User: The target is a TIGR01244 family phosphatase from Pseudomonadota.
Target sequence: MATINRLNESLSVAPQLQPEDMAELAKAGFKTVLNNRPDGESEDQPSSAELAAAAEAAGLEYAHQPVVGNNISDVDIDGFDAIVSLAEQPVLAFCRTGTRCTTLWALTQADEQDNASILANAEQAGYDLSQLADRLDQRRGQ
Starting minibinder, 66 residues: REREKLSEKNEELKEYAYAALRELYENGISEERVERAERIIEKFFKRYPDPEELARALVYLFFFLR

Predicted starting complex, target first:
Amino acid sequence: MATINRLNESLSVAPQLQPEDMAELAKAGFKTVLNNRPDGESEDQPSSAELAAAAEAAGLEYAHQPVVGNNISDVDIDGFDAIVSLAEQPVLAFCRTGTRCTTLWALTQADEQDNASILANAEQAGYDLSQLADRLDQRRGQ
Amino acid sequence: REREKLSEKNEELKEYAYAALRELYENGISEERVERAERIIEKFFKRYPDPEELARALVYLFFFLR
Repeated sequence: MATINRLNESLSVAPQLQPEDMAELAKAGFKTVLNNRPDGESEDQPSSAELAAAAEAAGLEYAHQPVVGNNISDVDIDGFDAIVSLAEQPVLAFCRTGTRCTTLWALTQADEQDNASILANAEQAGYDLSQLADRLDQRRGQ
Repeated sequence: REREKLSEKNEELKEYAYAALRELYENGISEERVERAERIIEKFFKRYPDPEELARALVYLFFFLR
């Protein structure tokens, strides 16, 4: 099973999941899986439909919010915030490496925490988002 | 007058969102999820003063609730 990196009580992030991971996630206490990867990013990538079926079979809720990593919009950030807030928790969000999911989370926090706190939380989860500071400032100034 | 019409459209969209949320609550989503959704609706209302953008954001939110 992929490495699970906890951000807080409600949200953990991970690299690409496989269909067989869903039963183990349910046993670990997760309630919702959030897929942030567009289908077809990699040739060997499971489809969202395959993952949705596996999640359903394991009793997990499933959401697909495809986000392109080099073009994260305010709508993507607000959508991520809405999904995580509204889903049955805790949520496991995944993309290729977990970085995109962690970036989305960090940007939802711009109005809640200062940059140092956000970046330290990401670092503790294993993600170096030090280059995100300008984007966090832009989000906060909106 | 045009600014007033756009504000009225946003107020109508907000009322529609709350009515849809109430219907979901009546069909079984938890009070906790309702409370979280209300917070998101208020954020969207503040962030998207243009009615078309607000409508898109609200549709996005309700796709994931259903």
Structures and effects on binding are all computed, the effects judged from the modelled interfaces, and none has been measured in an experiment. The first candidate carries A37->W. What does that do?

Expert: A37 sits on the binder's helix 2 and only grazes the target's L86. The substitution is predicted to leave binding about unchanged, so the starting design remains the running best. W37 does lie against L86, and neighboring binder residues R33, I40 and F44 pick up contacts with E88, L86 and A82. The added aromatic surface apparently brings no net gain, and the contacts don't say why.

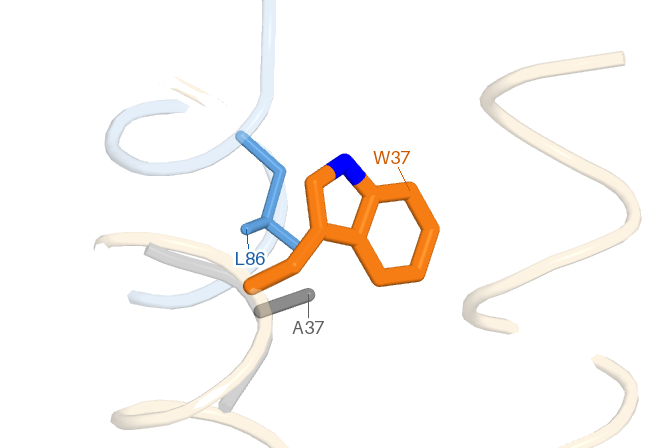
A37->W in close-up, with the old side chain in gray, the new one in orange and the target's L86 in blue. Throughout, dashed lines are the polar contacts of just the one model drawn; the text counts only contacts that most of the models share.

User: Next is L61->M, on helix 3. What does L61 do beforehand?

Expert: It packs against the target's L86, one nonpolar side chain on another. The candidate is predicted to strengthen binding and becomes the running best. M61 keeps the L86 contact, while the binder's Y60 loses a hydrogen bond to the target's Q65. Methionine's longer, more flexible chain may suit L86 better, though the contact list alone doesn't show it.

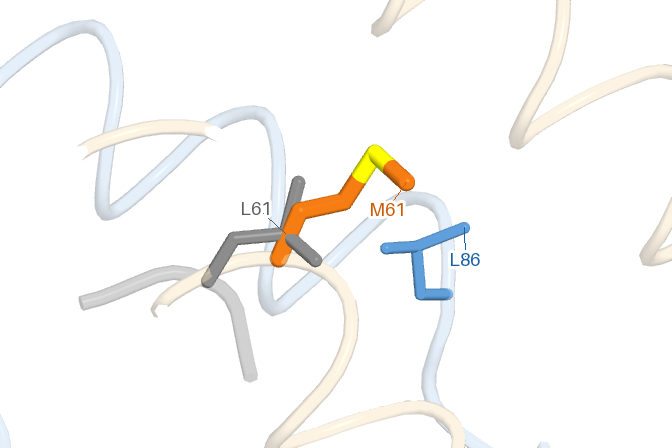
L61->M beside the target's L86.

User: With M61 in place, consider F44->E on helix 2.

Expert: F44 rests its aromatic ring against the target's D78. Glutamate here is predicted to weaken binding, and the running best stays. The model doesn't place E44 reliably, so its contacts are uncertain. A likely reason is charge: glutamate puts a negative group near the negative D78 and gives up the ring's nonpolar surface.

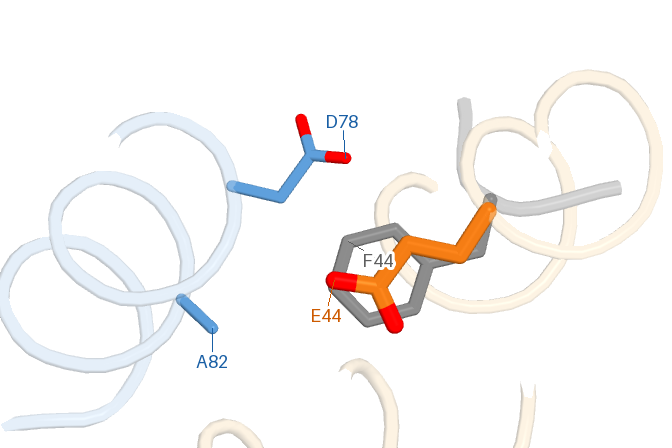
F44->E near the target's D78 and A82.

User: What about R47->N, also on helix 2?

Expert: R47 forms salt bridges with the target's D78 and D111 and packs along R139, despite the like charge there. The substitution is predicted to weaken binding, so it is not kept. N47 holds no lasting contact with the target, and the whole binder shifts: R36 and R39 lose contacts with Q89, D81 and S85, while Y60 gains some with Q65 and D76. Asparagine is short and uncharged, so it probably can't replace arginine's pairing with the two aspartates.

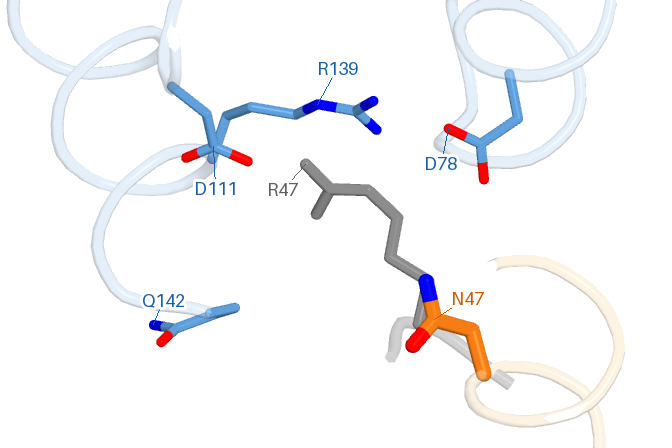
R47->N with the target's D78, D111, R139 and Q142.

User: Now a double substitution, I40->K with R47->Q.

Expert: I40, on helix 2, packs against the target's D81, A82 and S85. R47 has the salt bridges and R139 contact just described. Together the changes are predicted to weaken binding, and the running best is unchanged. Neither new side chain has a dependable position. Losing the charge at 47 probably contributes, since R47->N is also unfavorable, but the share due to K40 can't be separated.

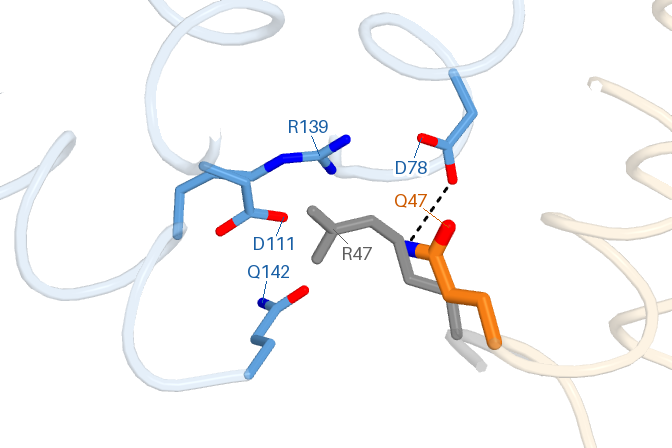
R47->Q, one of the two substitutions, with the target's D78, D111, R139 and Q142.

User: And R39->K together with R47->A?

Expert: R39 is another helix 2 residue, with salt bridges to the target's D81 and E112 and a hydrogen bond to S85. R47 again pairs with D78 and D111. This candidate is predicted to weaken binding and is set aside. The modelled positions of K39 and A47 are both unreliable. Lysine keeps the positive charge at 39 while alanine removes it at 47, so position 47 is the likelier source of the loss, though the pair doesn't prove it.

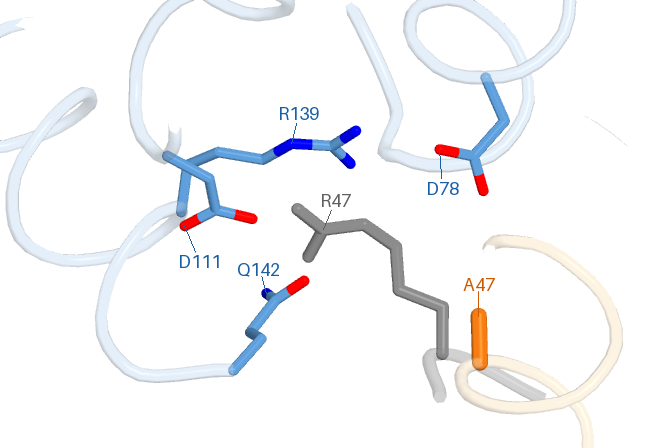
R47->A, one of the two substitutions, with the target's D78, D111, R139 and Q142.

User: Take R36->Y with A37->G.

Expert: R36, on helix 2, hydrogen-bonds to the backbone of the target's S85 and A87 and to Q89, and packs on S85 and Q89. Its neighbor A37 barely reaches L86. The pair is predicted to weaken binding greatly, and the running best stands. Neither replacement is placed with confidence. Tyrosine probably can't supply all of arginine's hydrogen bonds, but how much G37 adds to the loss is unknown.

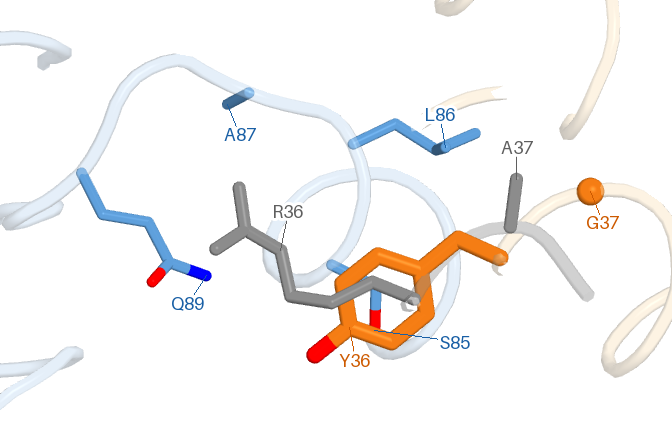
R36->Y and A37->G near the target's S85, L86, A87 and Q89.

User: What happens with R33->L?

Expert: R33, near the start of helix 2, makes a salt bridge with the target's E88 and a hydrogen bond to the backbone of L86. Replacing it is predicted to strengthen binding, so L33 joins M61 in the running best. L33 gives up both polar contacts and packs on L86 instead. The likely reason is that a nonpolar side chain matches the nonpolar L86, and that this outweighs the lost salt bridge.

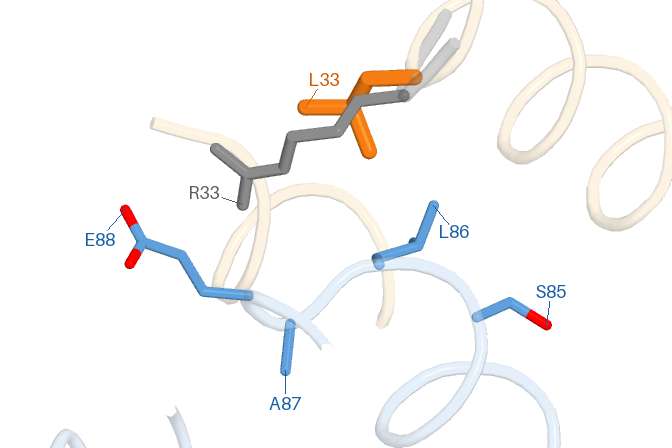
R33->L with the target's S85, L86, A87 and E88.

User: On that design, F64->M in helix 3?

Expert: F64 packs on the target's I83. The substitution is predicted to weaken binding, and F64 stays. M64 still touches I83 and also reaches L86, but the binder's Y60 loses its contact with G79. That loss may matter; otherwise the contacts don't account for the result.

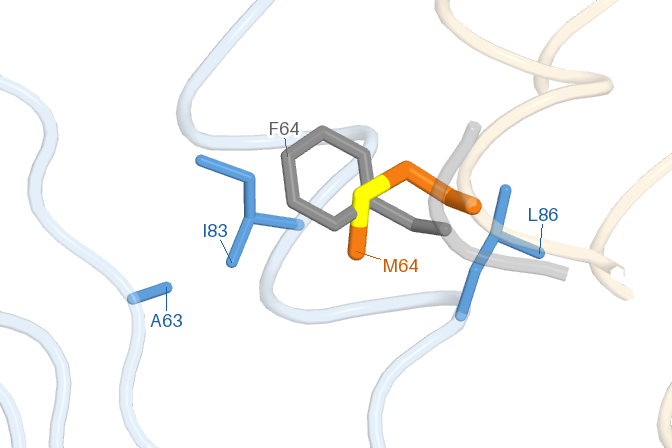
F64->M with the target's A63, I83 and L86.

User: I40->F is next.

Expert: I40 still packs on the target's D81, A82 and S85. Phenylalanine is predicted to weaken binding greatly, so the running best is kept. F40 holds all three contacts and adds L86, and Y48 and Y60 gain contacts with V75 and Q65. But R39 loses its salt bridges with D81 and E112 and its hydrogen bond to S85. The ring is probably too bulky for this spot and disturbs the polar contacts around it.

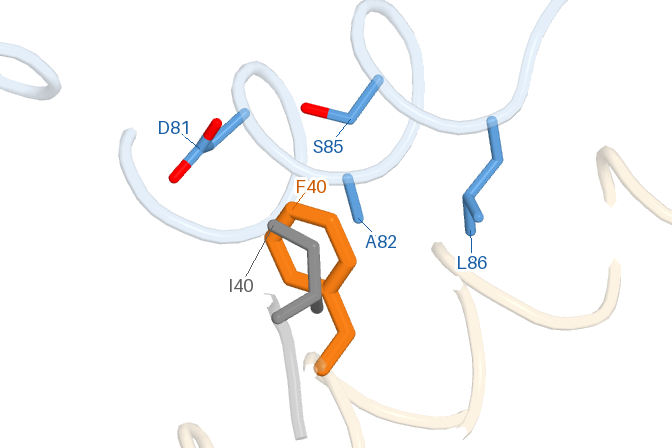
I40->F with the target's D81, A82, S85 and L86.

User: Then I40->L combined with F64->M?

Expert: Before the change, I40 touches the target's D81, A82 and S85, and F64 touches I83. The pair is predicted to strengthen binding and becomes the running best. L40 packs on A82, S85 and L86, and M64 on A82, I83 and L86, while M61 loses its hold on L86. Two flexible nonpolar side chains seem to suit this nonpolar patch. F64->M alone is unfavorable in the previous background, so its effect appears to depend on what sits at 40; I40->L alone is untested.

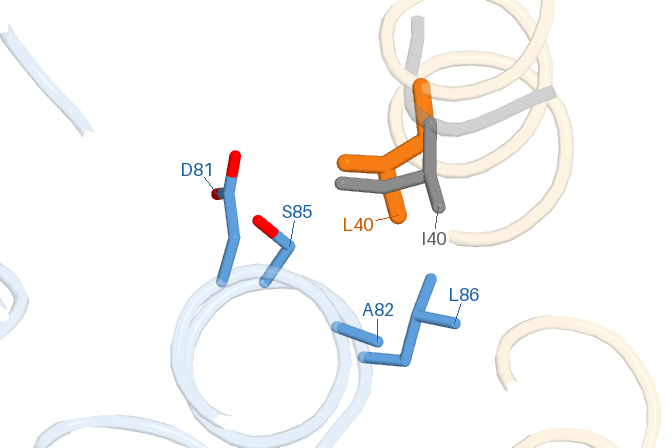
I40->L, one of the two substitutions, with the target's D81, A82, S85 and L86.

User: How about Y60->I, on helix 3?

Expert: Y60 packs only on the target's G79 at this stage. The candidate is predicted to strengthen binding and is carried forward. I60 turns to V75 and D78. Isoleucine is smaller and wholly nonpolar, which probably suits V75 better than tyrosine does.

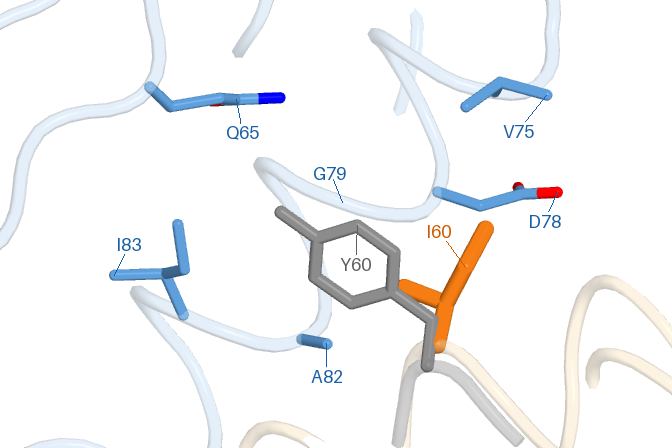
Y60->I with the target's Q65, V75, D78, G79, A82 and I83.

User: With leucine now at 40, what does L40->F do?

Expert: L40 packs on the target's A82, S85 and L86. The substitution is predicted to weaken binding by a large margin, and the running best keeps L40. F40 touches D81, A82 and S85 but no longer L86, and R36 loses its hydrogen bond to Q89. As with I40->F, the aromatic ring is probably too large here.

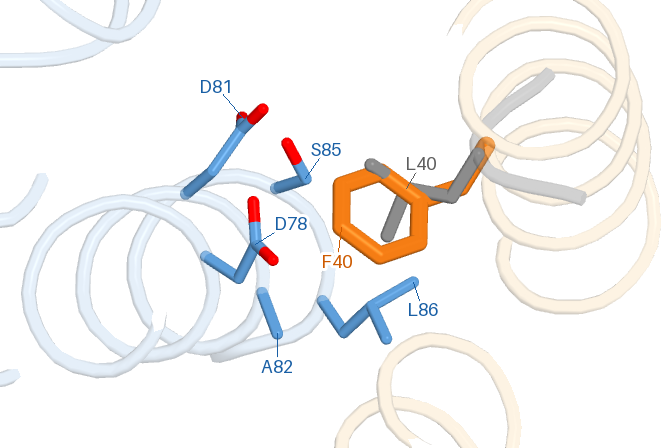
L40->F with the target's D78, D81, A82, S85 and L86.

User: And K43->L with R47->Q, both on helix 2?

Expert: K43 forms salt bridges with the target's D81 and E112, packs on E112 and hydrogen-bonds to the backbone of T108. R47 now has a salt bridge with D111, packs on R139, and hydrogen-bonds to R139's backbone and to Q142. Together the substitutions are predicted to weaken binding severely, so neither is kept. The new side chains can't be positioned with confidence. Two positive charges facing acidic residues are gone, which is the likely cause, though the pair doesn't divide the loss between them.

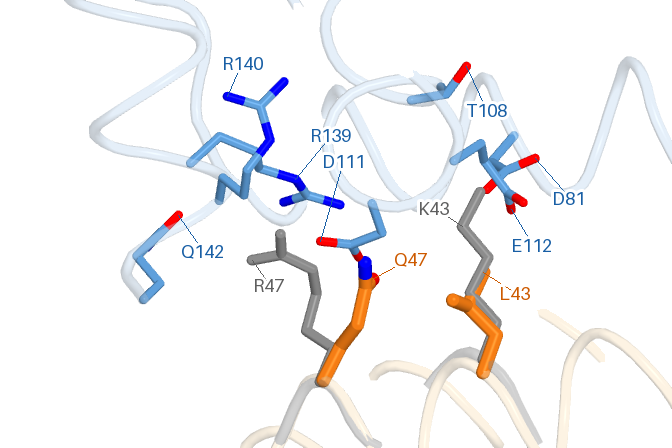
K43->L and R47->Q laid onto the earlier design's pose, with the target's D81, T108, D111, E112, R139, R140 and Q142.

User: Does V59->A matter, on helix 3?

Expert: V59 has no lasting contact with the target. Trimming it is predicted to make no real difference to binding, and the running best stays as it is. A59 makes no lasting contact either, which fits a position outside the interface.

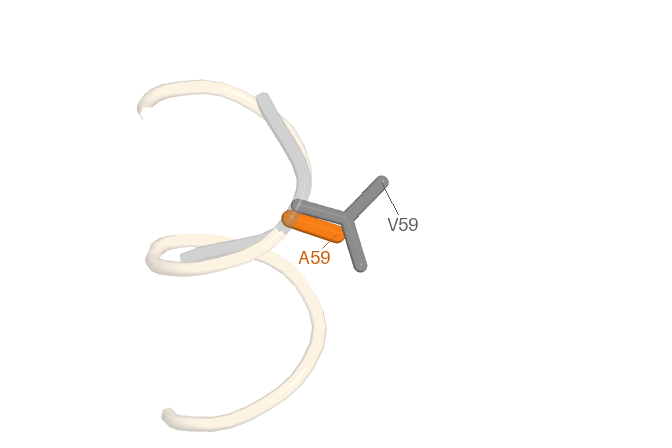
V59->A, with no target residue close enough to be drawn.

User: E53->D, at another helix 3 position?

Expert: E53 also lacks any steady contact with the target. Binding is predicted to be essentially unchanged, and the running best keeps E53. D53 has the same charge, is slightly shorter and touches nothing either, so a flat result is unsurprising.

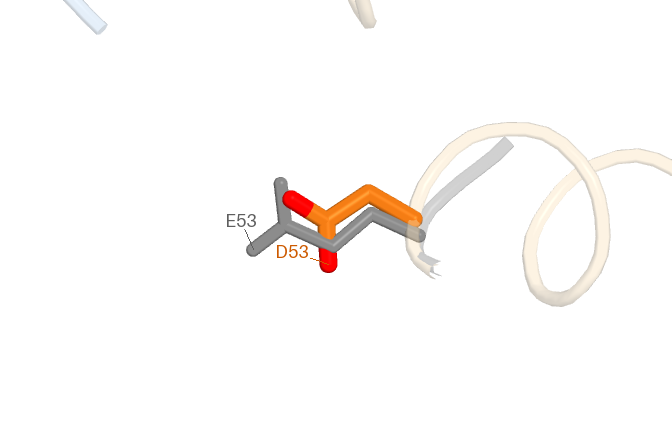
E53->D, with no target residue close enough to be drawn.

User: What about R56->L?

Expert: R56, on helix 3, packs against the target's V75. The substitution is predicted to weaken binding, so R56 remains. L56 hardly reaches V75. Leucine is nonpolar like V75 but shorter than arginine, and that lost reach is the probable reason.

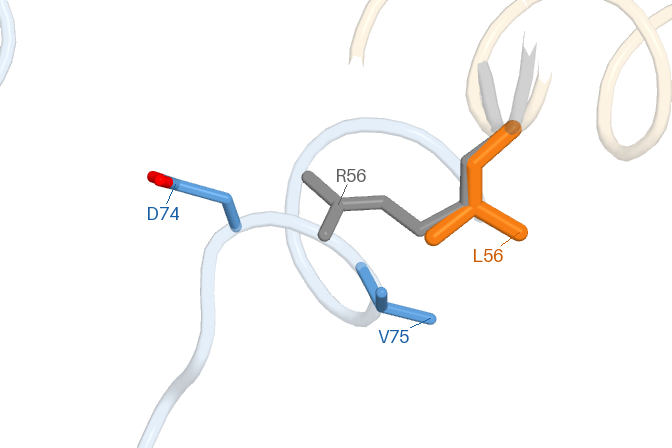
R56->L with the target's D74 and V75.

User: Now L40->F and E53->D together.

Expert: L40 packs on the target's A82, S85 and L86; E53 touches nothing steadily. The pair is predicted to weaken binding greatly, leaving the running best in place. F40 contacts D81, A82, S85 and L86, and D53 now packs on V75, yet R36 loses its contacts with Q89 and K43 its hydrogen bond to T108's backbone. Since E53->D alone is neutral and L40->F alone is very unfavorable, the bulky ring at 40 is the likely cause.

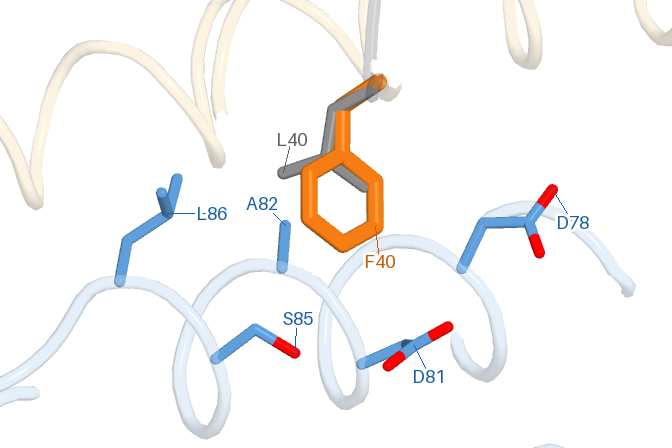
L40->F, one of the two substitutions, with the old binder laid onto the new pose and the target's D78, D81, A82, S85 and L86.

User: Last, A57->V on helix 3?

Expert: A57 just brushes the target's D78. Valine is predicted to weaken binding, and the running best is unchanged. V57 packs on V75, and R47 and Y48 gain contacts with D74 and D78, but R36 loses Q89 and L40 loses S85. The extra bulk probably nudges the binder, trading good contacts at one end for new ones at the other.

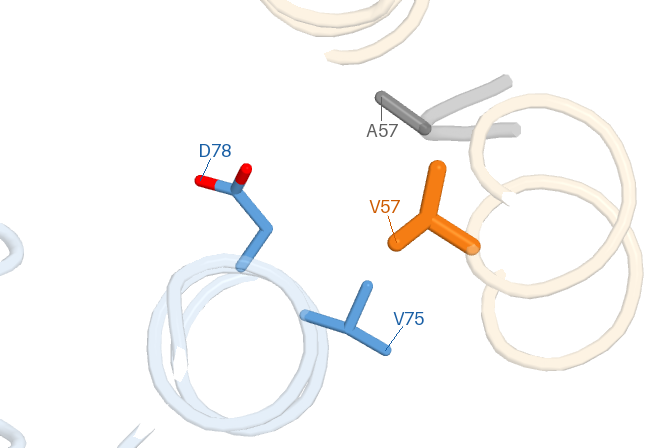
A57->V with the target's V75 and D78.

User: Which design is best overall, and what does it contain?

Expert: It is the running best reached with Y60->I. It carries R33->L, I40->L, Y60->I, L61->M and F64->M, and is predicted to bind far more strongly than the starting design.
Final sequence: REREKLSEKNEELKEYAYAALRELYENGISEELVERAERLIEKFFKRYPDPEELARALVIMFFMLR

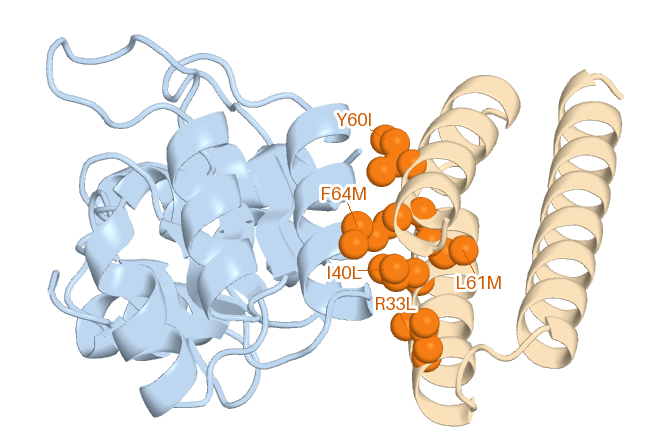
The whole final complex, with the target in pale blue, the binder in pale orange and the side chains changed from the start as orange spheres.

User: So what does this target want from a binder?

Expert: The predictions favor a nonpolar patch flanked by positive charge. Around the target's A82, I83 and L86, they favor flexible, nonpolar side chains: leucine at 33 and 40, methionine at 61 and 64. The gain from L40 and M64 was seen only for the two together, and M64 alone was unfavorable in an earlier background. Phenylalanine at 40 is the clearest thing to avoid, costly in all three candidates that carried it.

Facing the acidic D78, D81, D111 and E112, the binder needs its positive side chains. Keep R47, since asparagine alone weakens predicted binding and every pair that removes the arginine does too. K43 and R39 make similar salt bridges, but were changed only alongside R47, so their own weight is less certain. R36 looks valuable for its hydrogen bonds around S85 and Q89, though it was tested only together with A37->G. At 44, keep the aromatic phenylalanine and avoid negative charge beside D78.

Near V75, isoleucine at 60 and the long arginine at 56 are favored, with a small alanine at 57. Positions 53 and 59 tolerate the small changes tried. A new contact is no guarantee of a gain: W37, F40 and V57 all add some without improving predicted binding.